Target, a Rieske domain-containing protein from Alphaproteobacteria: MNTDAASYIPLLPLADMPDGSVLAVEAAGRSIMLCHFEGRIHALDNMCSHAQEPLACGRMRLGWIACPAHGARFDLETGEALTGPASDPIATYAVRVVDGMIEVAI

Starting nanobody, numbered sequentially along the chain: EVQLVESGGGLVQPGGSLTLSCAASGFDVRDHDFAWYRQAPGKKRELVAGIDTDDSTFYMDSVKGRFTISRDNAKNSVYLQMNSLRAEDTAVYYCATKVEIDGEEVMVWGQGTLVTVSS

Modelled complex:
């Protein structure tokens, strides 16, 4: 069920992403990183803006993800680069949970 | 046993300064990342600053240049120096870390300390 204002894509049950988990998913031709941090699901591009490396293999820390290639850190809420070598933000996506399903607007 | 206790909050005028302290017990601050978060009334808790185990520091744009996070291993404490305070900085401030309990990383939060910036 789609709307013109936002097309939410159902991805997986919330129960399959316990708090603290990070997962790469494919949606609408994009690789999306999902992070469950402290009761909220964040959805970001699964690609470091500096190194062109997937981020989902990195470590989620205290509200940021560290790129495994060169240690660039990105804020989960905004996608902003917190440290070098990255300087450009990564895209974030709106997330909702409907009937126990994680959905992302792309 | 594992505990974080924040202190140093208070009422301050715009343009003023405060130093927040986060005293840790039950583990060494040297071996852990720390973050300061804040939560204003009616808003989500948001990241303010972080410090890694290698003492690399980083800040959200809203506080960059005004706030400084630091670690004092001898006092087993983490600090947030807040300068040039604005009304928008009014919030309860929390320090946070992760510790391993029974093979799993668990977030540990302090109780929070209130900072009010008001003229």
């Amino acid at each position: 069920m789609n709307t013109d204002a936002a097309s939410y894509i159902p991805l997986l049950p919330l129960a399959d992403m316990p708090d603290g988990s990070v997962l790469a998913v494919e949606a609408a031709g994009r690789s999306i990183m999902l992070c469950h941090f402290e009761g909220r699901i964040h959805a970001l591009d699964n690609m470091c803006s500096h190194a062109q490396e997937p981020l989902a293999c990195g470590r989620m820390r205290l509200g940021w993800i560290a790129c495994p290639a060169h240690g660039a850190r990105f804020d989960l809420e905004t996608g902003e680069a917190l440290t070098g070598p990255a300087s450009d933000p990564i895209a974030t996506y709106a997330v909702r949970v409907v009937d126990g399903m994680i959905e992302v607007a792309i | 046993e594992v505990q974080l206790v924040e202190s140093g909050g208070g009422l301050v005028q715009p343009g003023g300064s405060l130093t927040l302290s986060c005293a840790a017990s039950g583990f060494d601050v040297r071996d852990h990342d720390f973050a300061w978060y804040r939560q204003a009334p009616g808003k989500k808790r948001e990241l303010v600053a972080g410090i890694d185990t290698d003492d690399s520091t980083f800040y959200m744009d809203s506080v960059k240049g005004r706030f400084t996070i630091s670690r004092d291993n001898a006092k087993n404490s983490v600090y947030l120096q807040m300068n040039s305070l604005r009304a928008e900085d009014t919030a309860v401030y929390y320090c946070a870390t992760k510790v391993e309990i029974d093979g799993e990383e668990v977030m540990v939060w302090g109780q929070g300390t209130l900072v009010t910036v008001s003229s």

The site spans the target's loop residues Arg61 and Leu62, strand residues Phe37, Trp64 and Arg73, and another loop carrying Leu82 and Thr83. All structures and binding effects here are computed, and none has been measured. Each trial is compared with its parent, the best design up to that point.

Trial 1 makes the change F58E in CDR2, where Phe58 rests against the target's Trp64, Arg73, Leu82 and Thr83. The predicted effect is strongly negative, and no reliable binding mode emerges. Despite the nearby arginine, a carboxylate probably suits this largely nonpolar patch poorly.

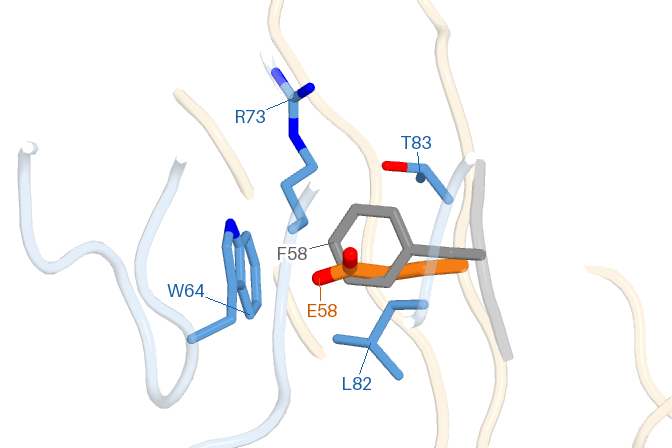
F58E overlaid on the parent's pose, with the old side chain gray, the new one orange, and target Trp64, Arg73, Leu82 and Thr83 blue. These views use one predicted model apiece and draw its polar contacts as dashes; the text counts only contacts that most of the models share.

Trial 2 combines F34E, D52T and F58L. Phe34 in CDR1 grazes target Leu62 and Trp64, Asp52 in CDR2 forms a salt bridge with target Arg73, and Phe58 covers the patch just described. The set is expected to help and becomes the parent. Glu34 remains peripheral, Thr52 gives up the salt bridge, and Leu58 keeps the ring's partners except Arg73. Less bulk at 58 may be useful, but the three effects cannot be separated.

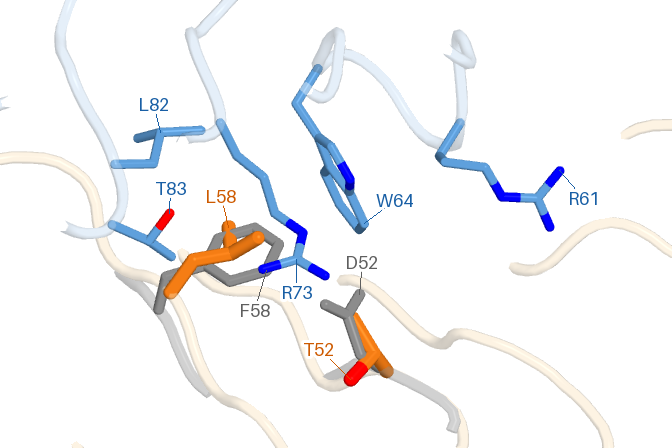
F58L and D52T beside target Arg61, Trp64, Arg73, Leu82 and Thr83.

Trial 3 tries A35L, T52L and K98M. Ala35 and Lys98 both touch target Leu62, Lys98 also hydrogen-bonds to the backbone of target Arg61, and Thr52 skims target Trp64 and Arg73. Together they are predicted to destabilize the complex severely. The nanobody finds no convincing placement, with crowding at 35 one possible cause.

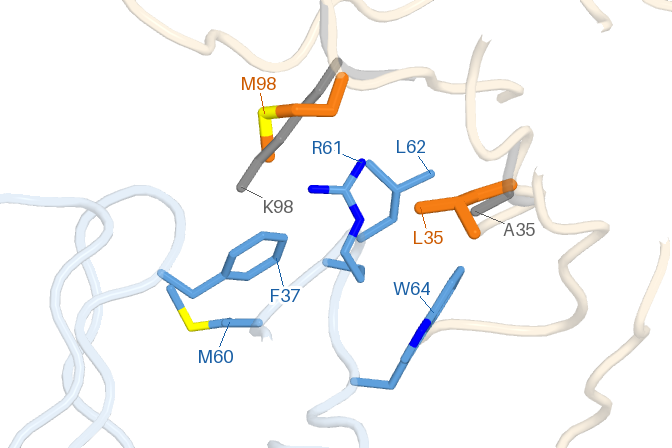
K98M and A35L on the parent's pose, with target Phe37, Met60, Arg61, Leu62 and Trp64.

Trial 4 changes that same CDR3 lysine alone, with K98L. Predicted binding is essentially unchanged, so the parent stays. Leu98 lies against target Arg61 and Leu62 without the hydrogen bond, suggesting that the bond is dispensable or that nonpolar contact makes up for it.

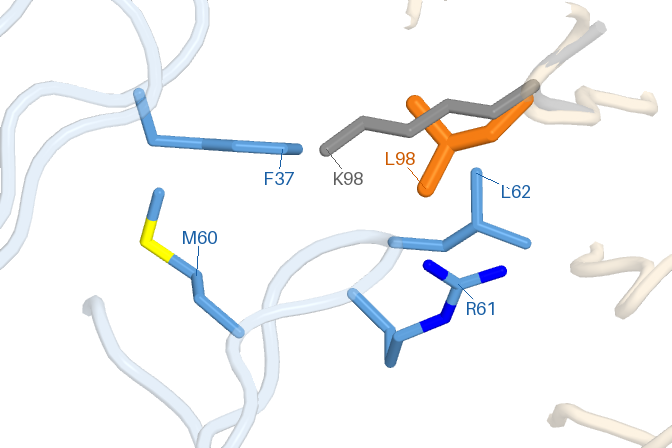
K98L near target Phe37, Met60, Arg61 and Leu62.

Trial 5 brings together S56T, L58Y and M107S. Ser56 brushes target Arg73, Leu58 contacts target Trp64, Leu82 and Thr83, and Met107 in CDR3 lies across target Phe37, Glu38 and Leu62. This is expected to hurt badly, and the bound arrangement becomes uncertain. Either the larger ring at 58 or the loss of methionine packing could be responsible.

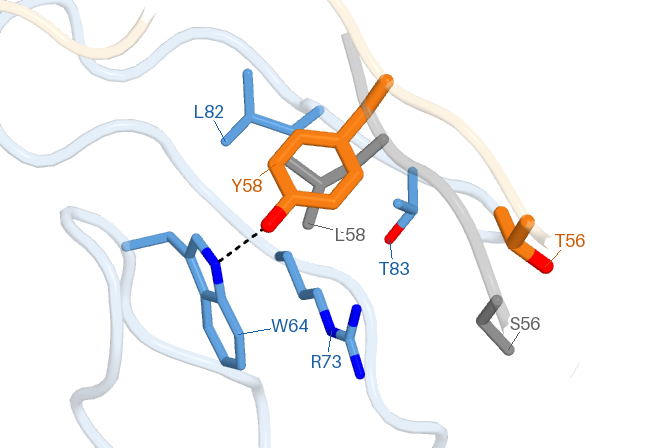
L58Y and S56T with target Trp64, Arg73, Leu82 and Thr83.

Trial 6, L58G, removes the side chain facing target Trp64, Leu82 and Thr83. It is predicted to boost binding and is carried forward. Gly58 makes little contact itself, but the binder's Leu47 now reaches target Leu82, while Thr52 and the Ser56 backbone engage target Arg73. The vacated space seems to let neighboring residues settle closer.

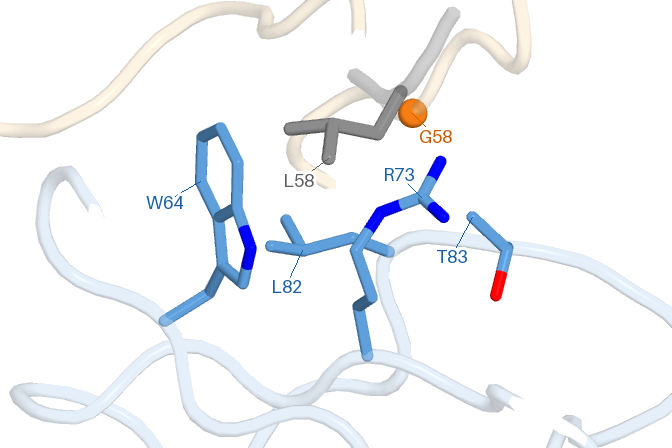
L58G opposite target Trp64, Arg73, Leu82 and Thr83.

Trial 7 consists of D33R, Y59Q and A96G. Asp33 in CDR1 forms a salt bridge with target Arg61 and touches Leu62 and Trp64. Tyr59 pairs backbone to backbone with target Leu82, and Ala96 only just reaches target Leu62. The combination is predicted to diminish binding sharply, leaving no dependable complex. Charge reversal beside Arg61 is the likeliest cause, though it is not isolated here.

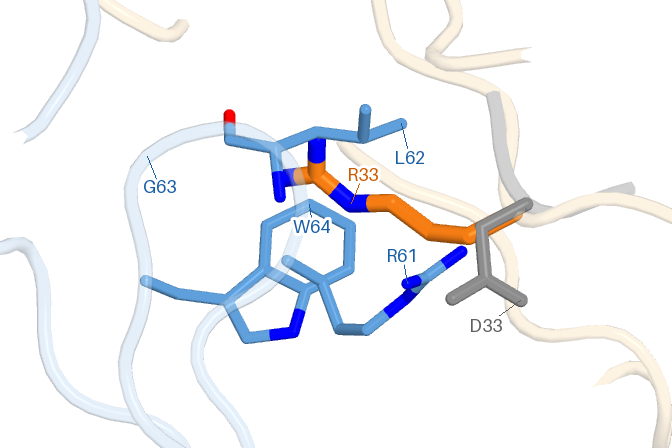
D33R on the parent's pose, with target Arg61, Leu62, Gly63 and Trp64.

Trial 8, E34F, restores the starting residue where Glu34 lightly touches target Leu62 and Trp64. The predicted effect is neutral, and Glu34 stays. The ring is just as peripheral, and new contacts from the binder's Met60 to target Asp75, Glu80 and Leu82 bring no apparent net gain.

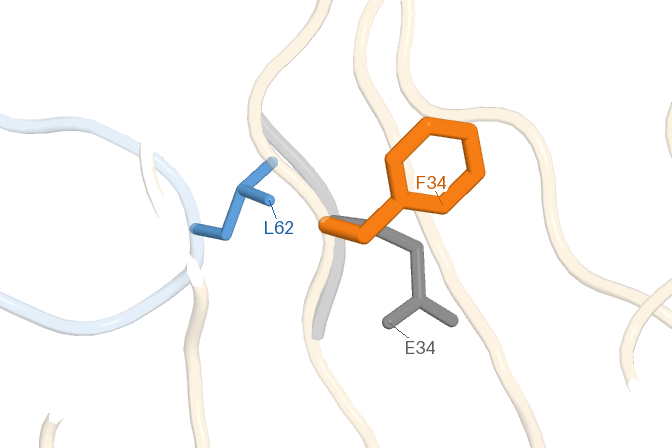
E34F and target Leu62.

Trial 9 is G50W, at a CDR2 glycine in faint contact with target Trp64. The change is expected to hurt greatly. There is no trustworthy structure to inspect, but an indole probably cannot fit where the backbone lies so near the target.

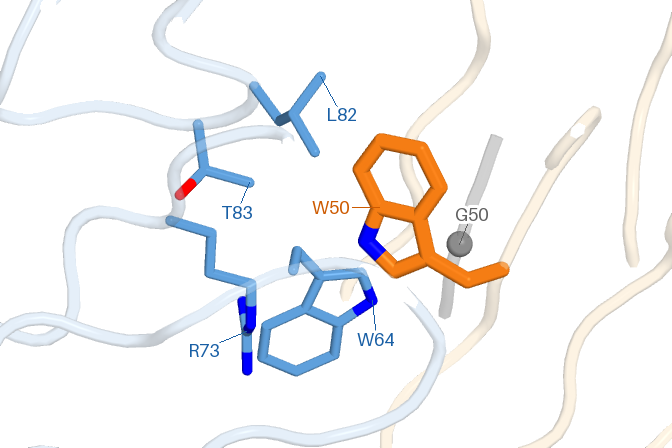
G50W with target Trp64, Arg73, Leu82 and Thr83.

Trial 10 makes G58H, where Gly58 skims target Arg73, Leu82 and Thr83. A large negative effect is predicted. His58 does pack against target Trp64 and Leu82, but Leu47 loses its contact with that leucine and Ser56 loses its hydrogen bonds to target Arg73. Filling this space appears to cost the neighbors more than the ring contributes.

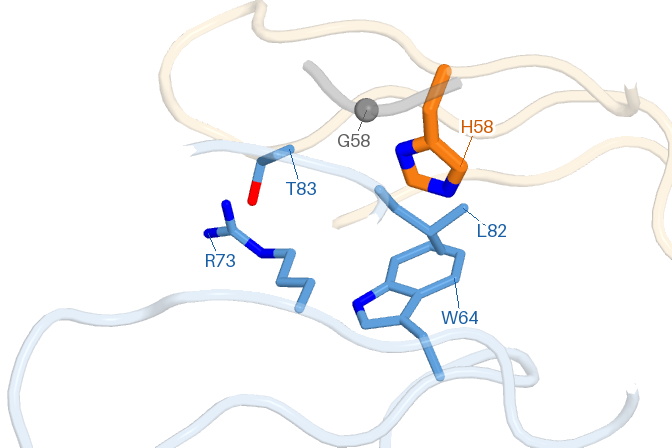
G58H beside target Trp64, Arg73, Leu82 and Thr83.

Trial 11, D33Q, replaces the aspartate that pairs with target Arg61 and touches Leu62 and Trp64. This is predicted to destabilize the complex heavily, with no clear docking arrangement left. Glutamine can hydrogen-bond but is neutral and longer, so the aspartate's charge, and perhaps its compactness, likely matters.

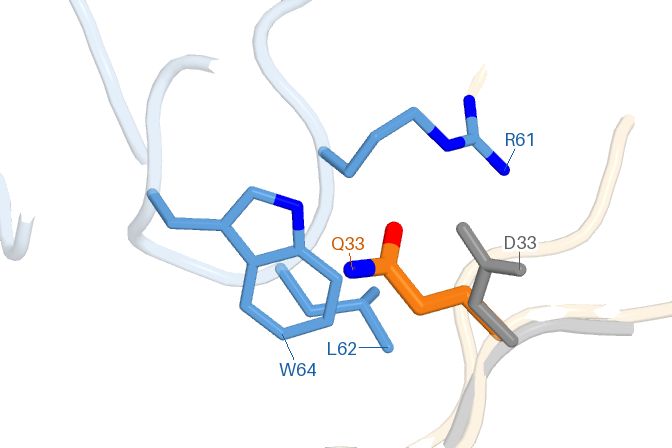
D33Q near target Arg61, Leu62 and Trp64.

Trial 12 introduces T52E, where Thr52 leans on target Arg73. The change is predicted to stabilize the complex and joins the parent. Glu52 forms salt bridges with target Arg61 and Arg73 and a hydrogen bond with Trp64. A long acidic side chain between the arginines apparently outweighs the accompanying loss of the binder's Ser56 hydrogen bonds.

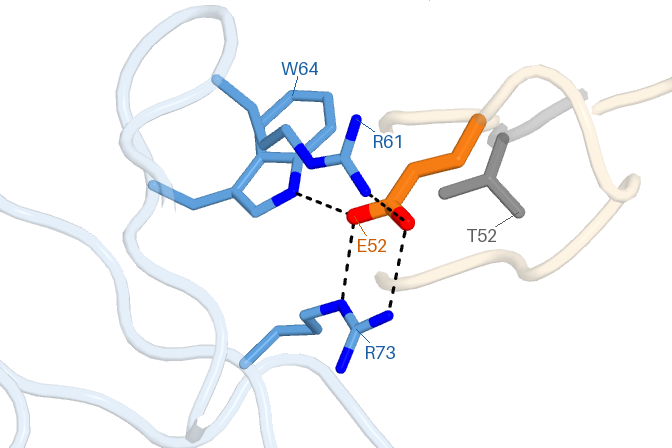
T52E among target Arg61, Trp64 and Arg73.

Trial 13 tests T97W in CDR3, where Thr97 has only glancing contact with target Leu62. The predicted effect is negative. Trp97 touches that leucine just as lightly, so the contacts do not explain the result.

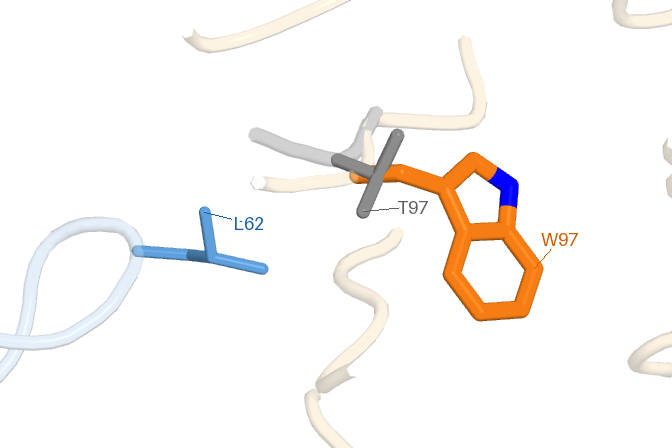
T97W next to target Leu62.

Trial 14 groups A35V, G50V and T57L. Ala35 sits against target Leu62 and Trp64, while Gly50 and Thr57 graze target Trp64 and Thr83, respectively. These changes are predicted to diminish binding greatly. The nanobody shifts, with Val50 meeting target Trp64 and Arg73, Val35 making little contact, and the Leu57 backbone bonding to Arg73. New salt bridges form to target Arg59, but the binder's Tyr37 loses its hydrogen bond to the target's Leu62 backbone. Added bulk around Trp64 plausibly forces the move, though no single change can be blamed.

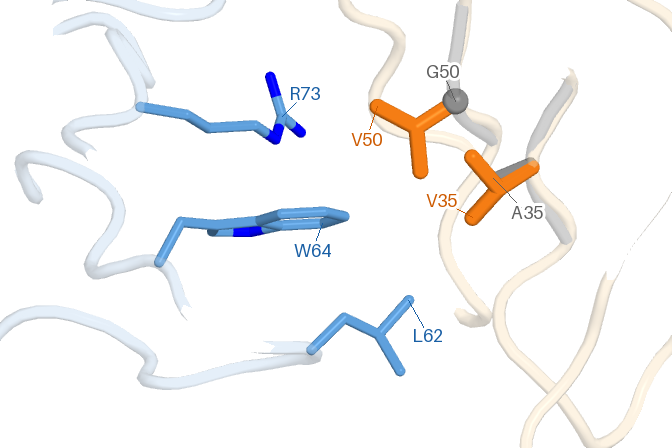
A35V and G50V with the parent laid onto the new pose, beside target Leu62, Trp64 and Arg73.

Trial 15, E52D, shortens the acid that links target Arg61, Trp64 and Arg73. It is expected to hurt. Of those partners Asp52 keeps only Arg73, and since the charge is the same, the difference probably comes down to reach.

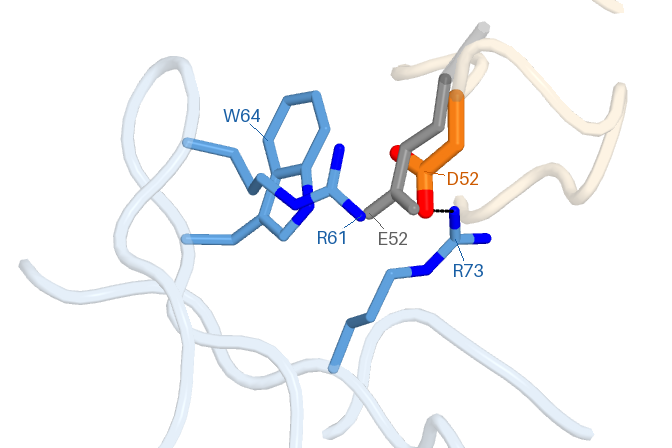
E52D with target Arg61, Trp64 and Arg73.

Trial 16 makes G50K at the glycine bordering target Trp64. The predicted effect is severely negative, and the variant cannot be placed reliably. As with tryptophan, lack of room is the likely problem, perhaps compounded by a positive charge near the target's arginines.

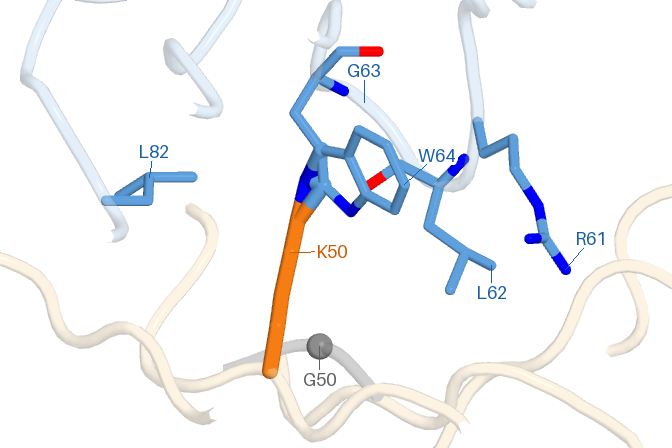
G50K near target Arg61, Leu62, Gly63, Trp64 and Leu82.

Trial 17 is E34V, where Glu34 sits at the fringe of target Leu62 and Trp64. It is expected neither to help nor to hurt, and the parent is kept. Valine is equally uninvolved, consistent with a side chain that contributes little to the interface.

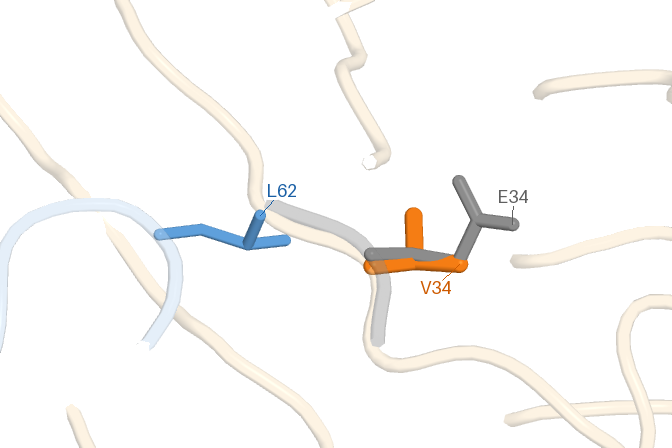
E34V beside target Leu62.

The best design overall comes from trial 12. It differs from the start by F34E, D52E and F58G, and is predicted to bind far better, with a confidently modelled interface.

Its sequence: EVQLVESGGGLVQPGGSLTLSCAASGFDVRDHDEAWYRQAPGKKRELVAGIETDDSTGYMDSVKGRFTISRDNAKNSVYLQMNSLRAEDTAVYYCATKVEIDGEEVMVWGQGTLVTVSS

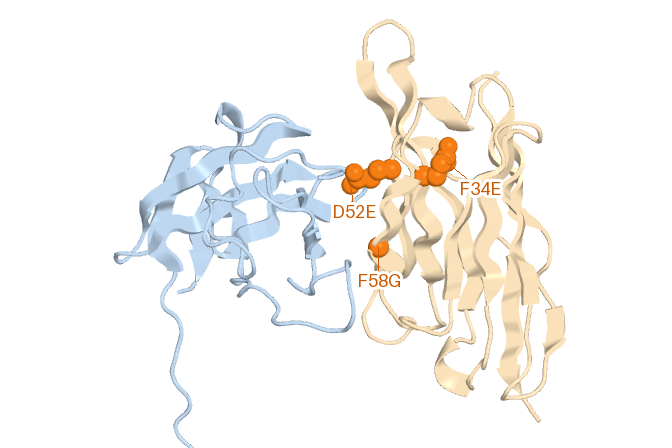
The whole final complex, with the target pale blue, the binder pale orange, and the side chains that differ from the start as orange spheres.

For this target, the predictions favor acids facing its Arg61 and Arg73: aspartate at binder position 33, and at 52 a glutamate long enough to reach both. They also favor glycine at 50 and 58, which seems to leave room for the target's Trp64 and Leu82. The binder's Ala35, Leu47 and Met107 supply nonpolar packing, while Tyr37 and the Tyr59 backbone hydrogen-bond to the target's main chain, although none of these five is tested alone.

Position 34 tolerates varied side chains and 98 accepts leucine. The changes to avoid, going by the predictions, are removing the charge at 33, shortening the acid at 52, adding bulk at 50 or 58, and placing glutamate at 58 or tryptophan at 97.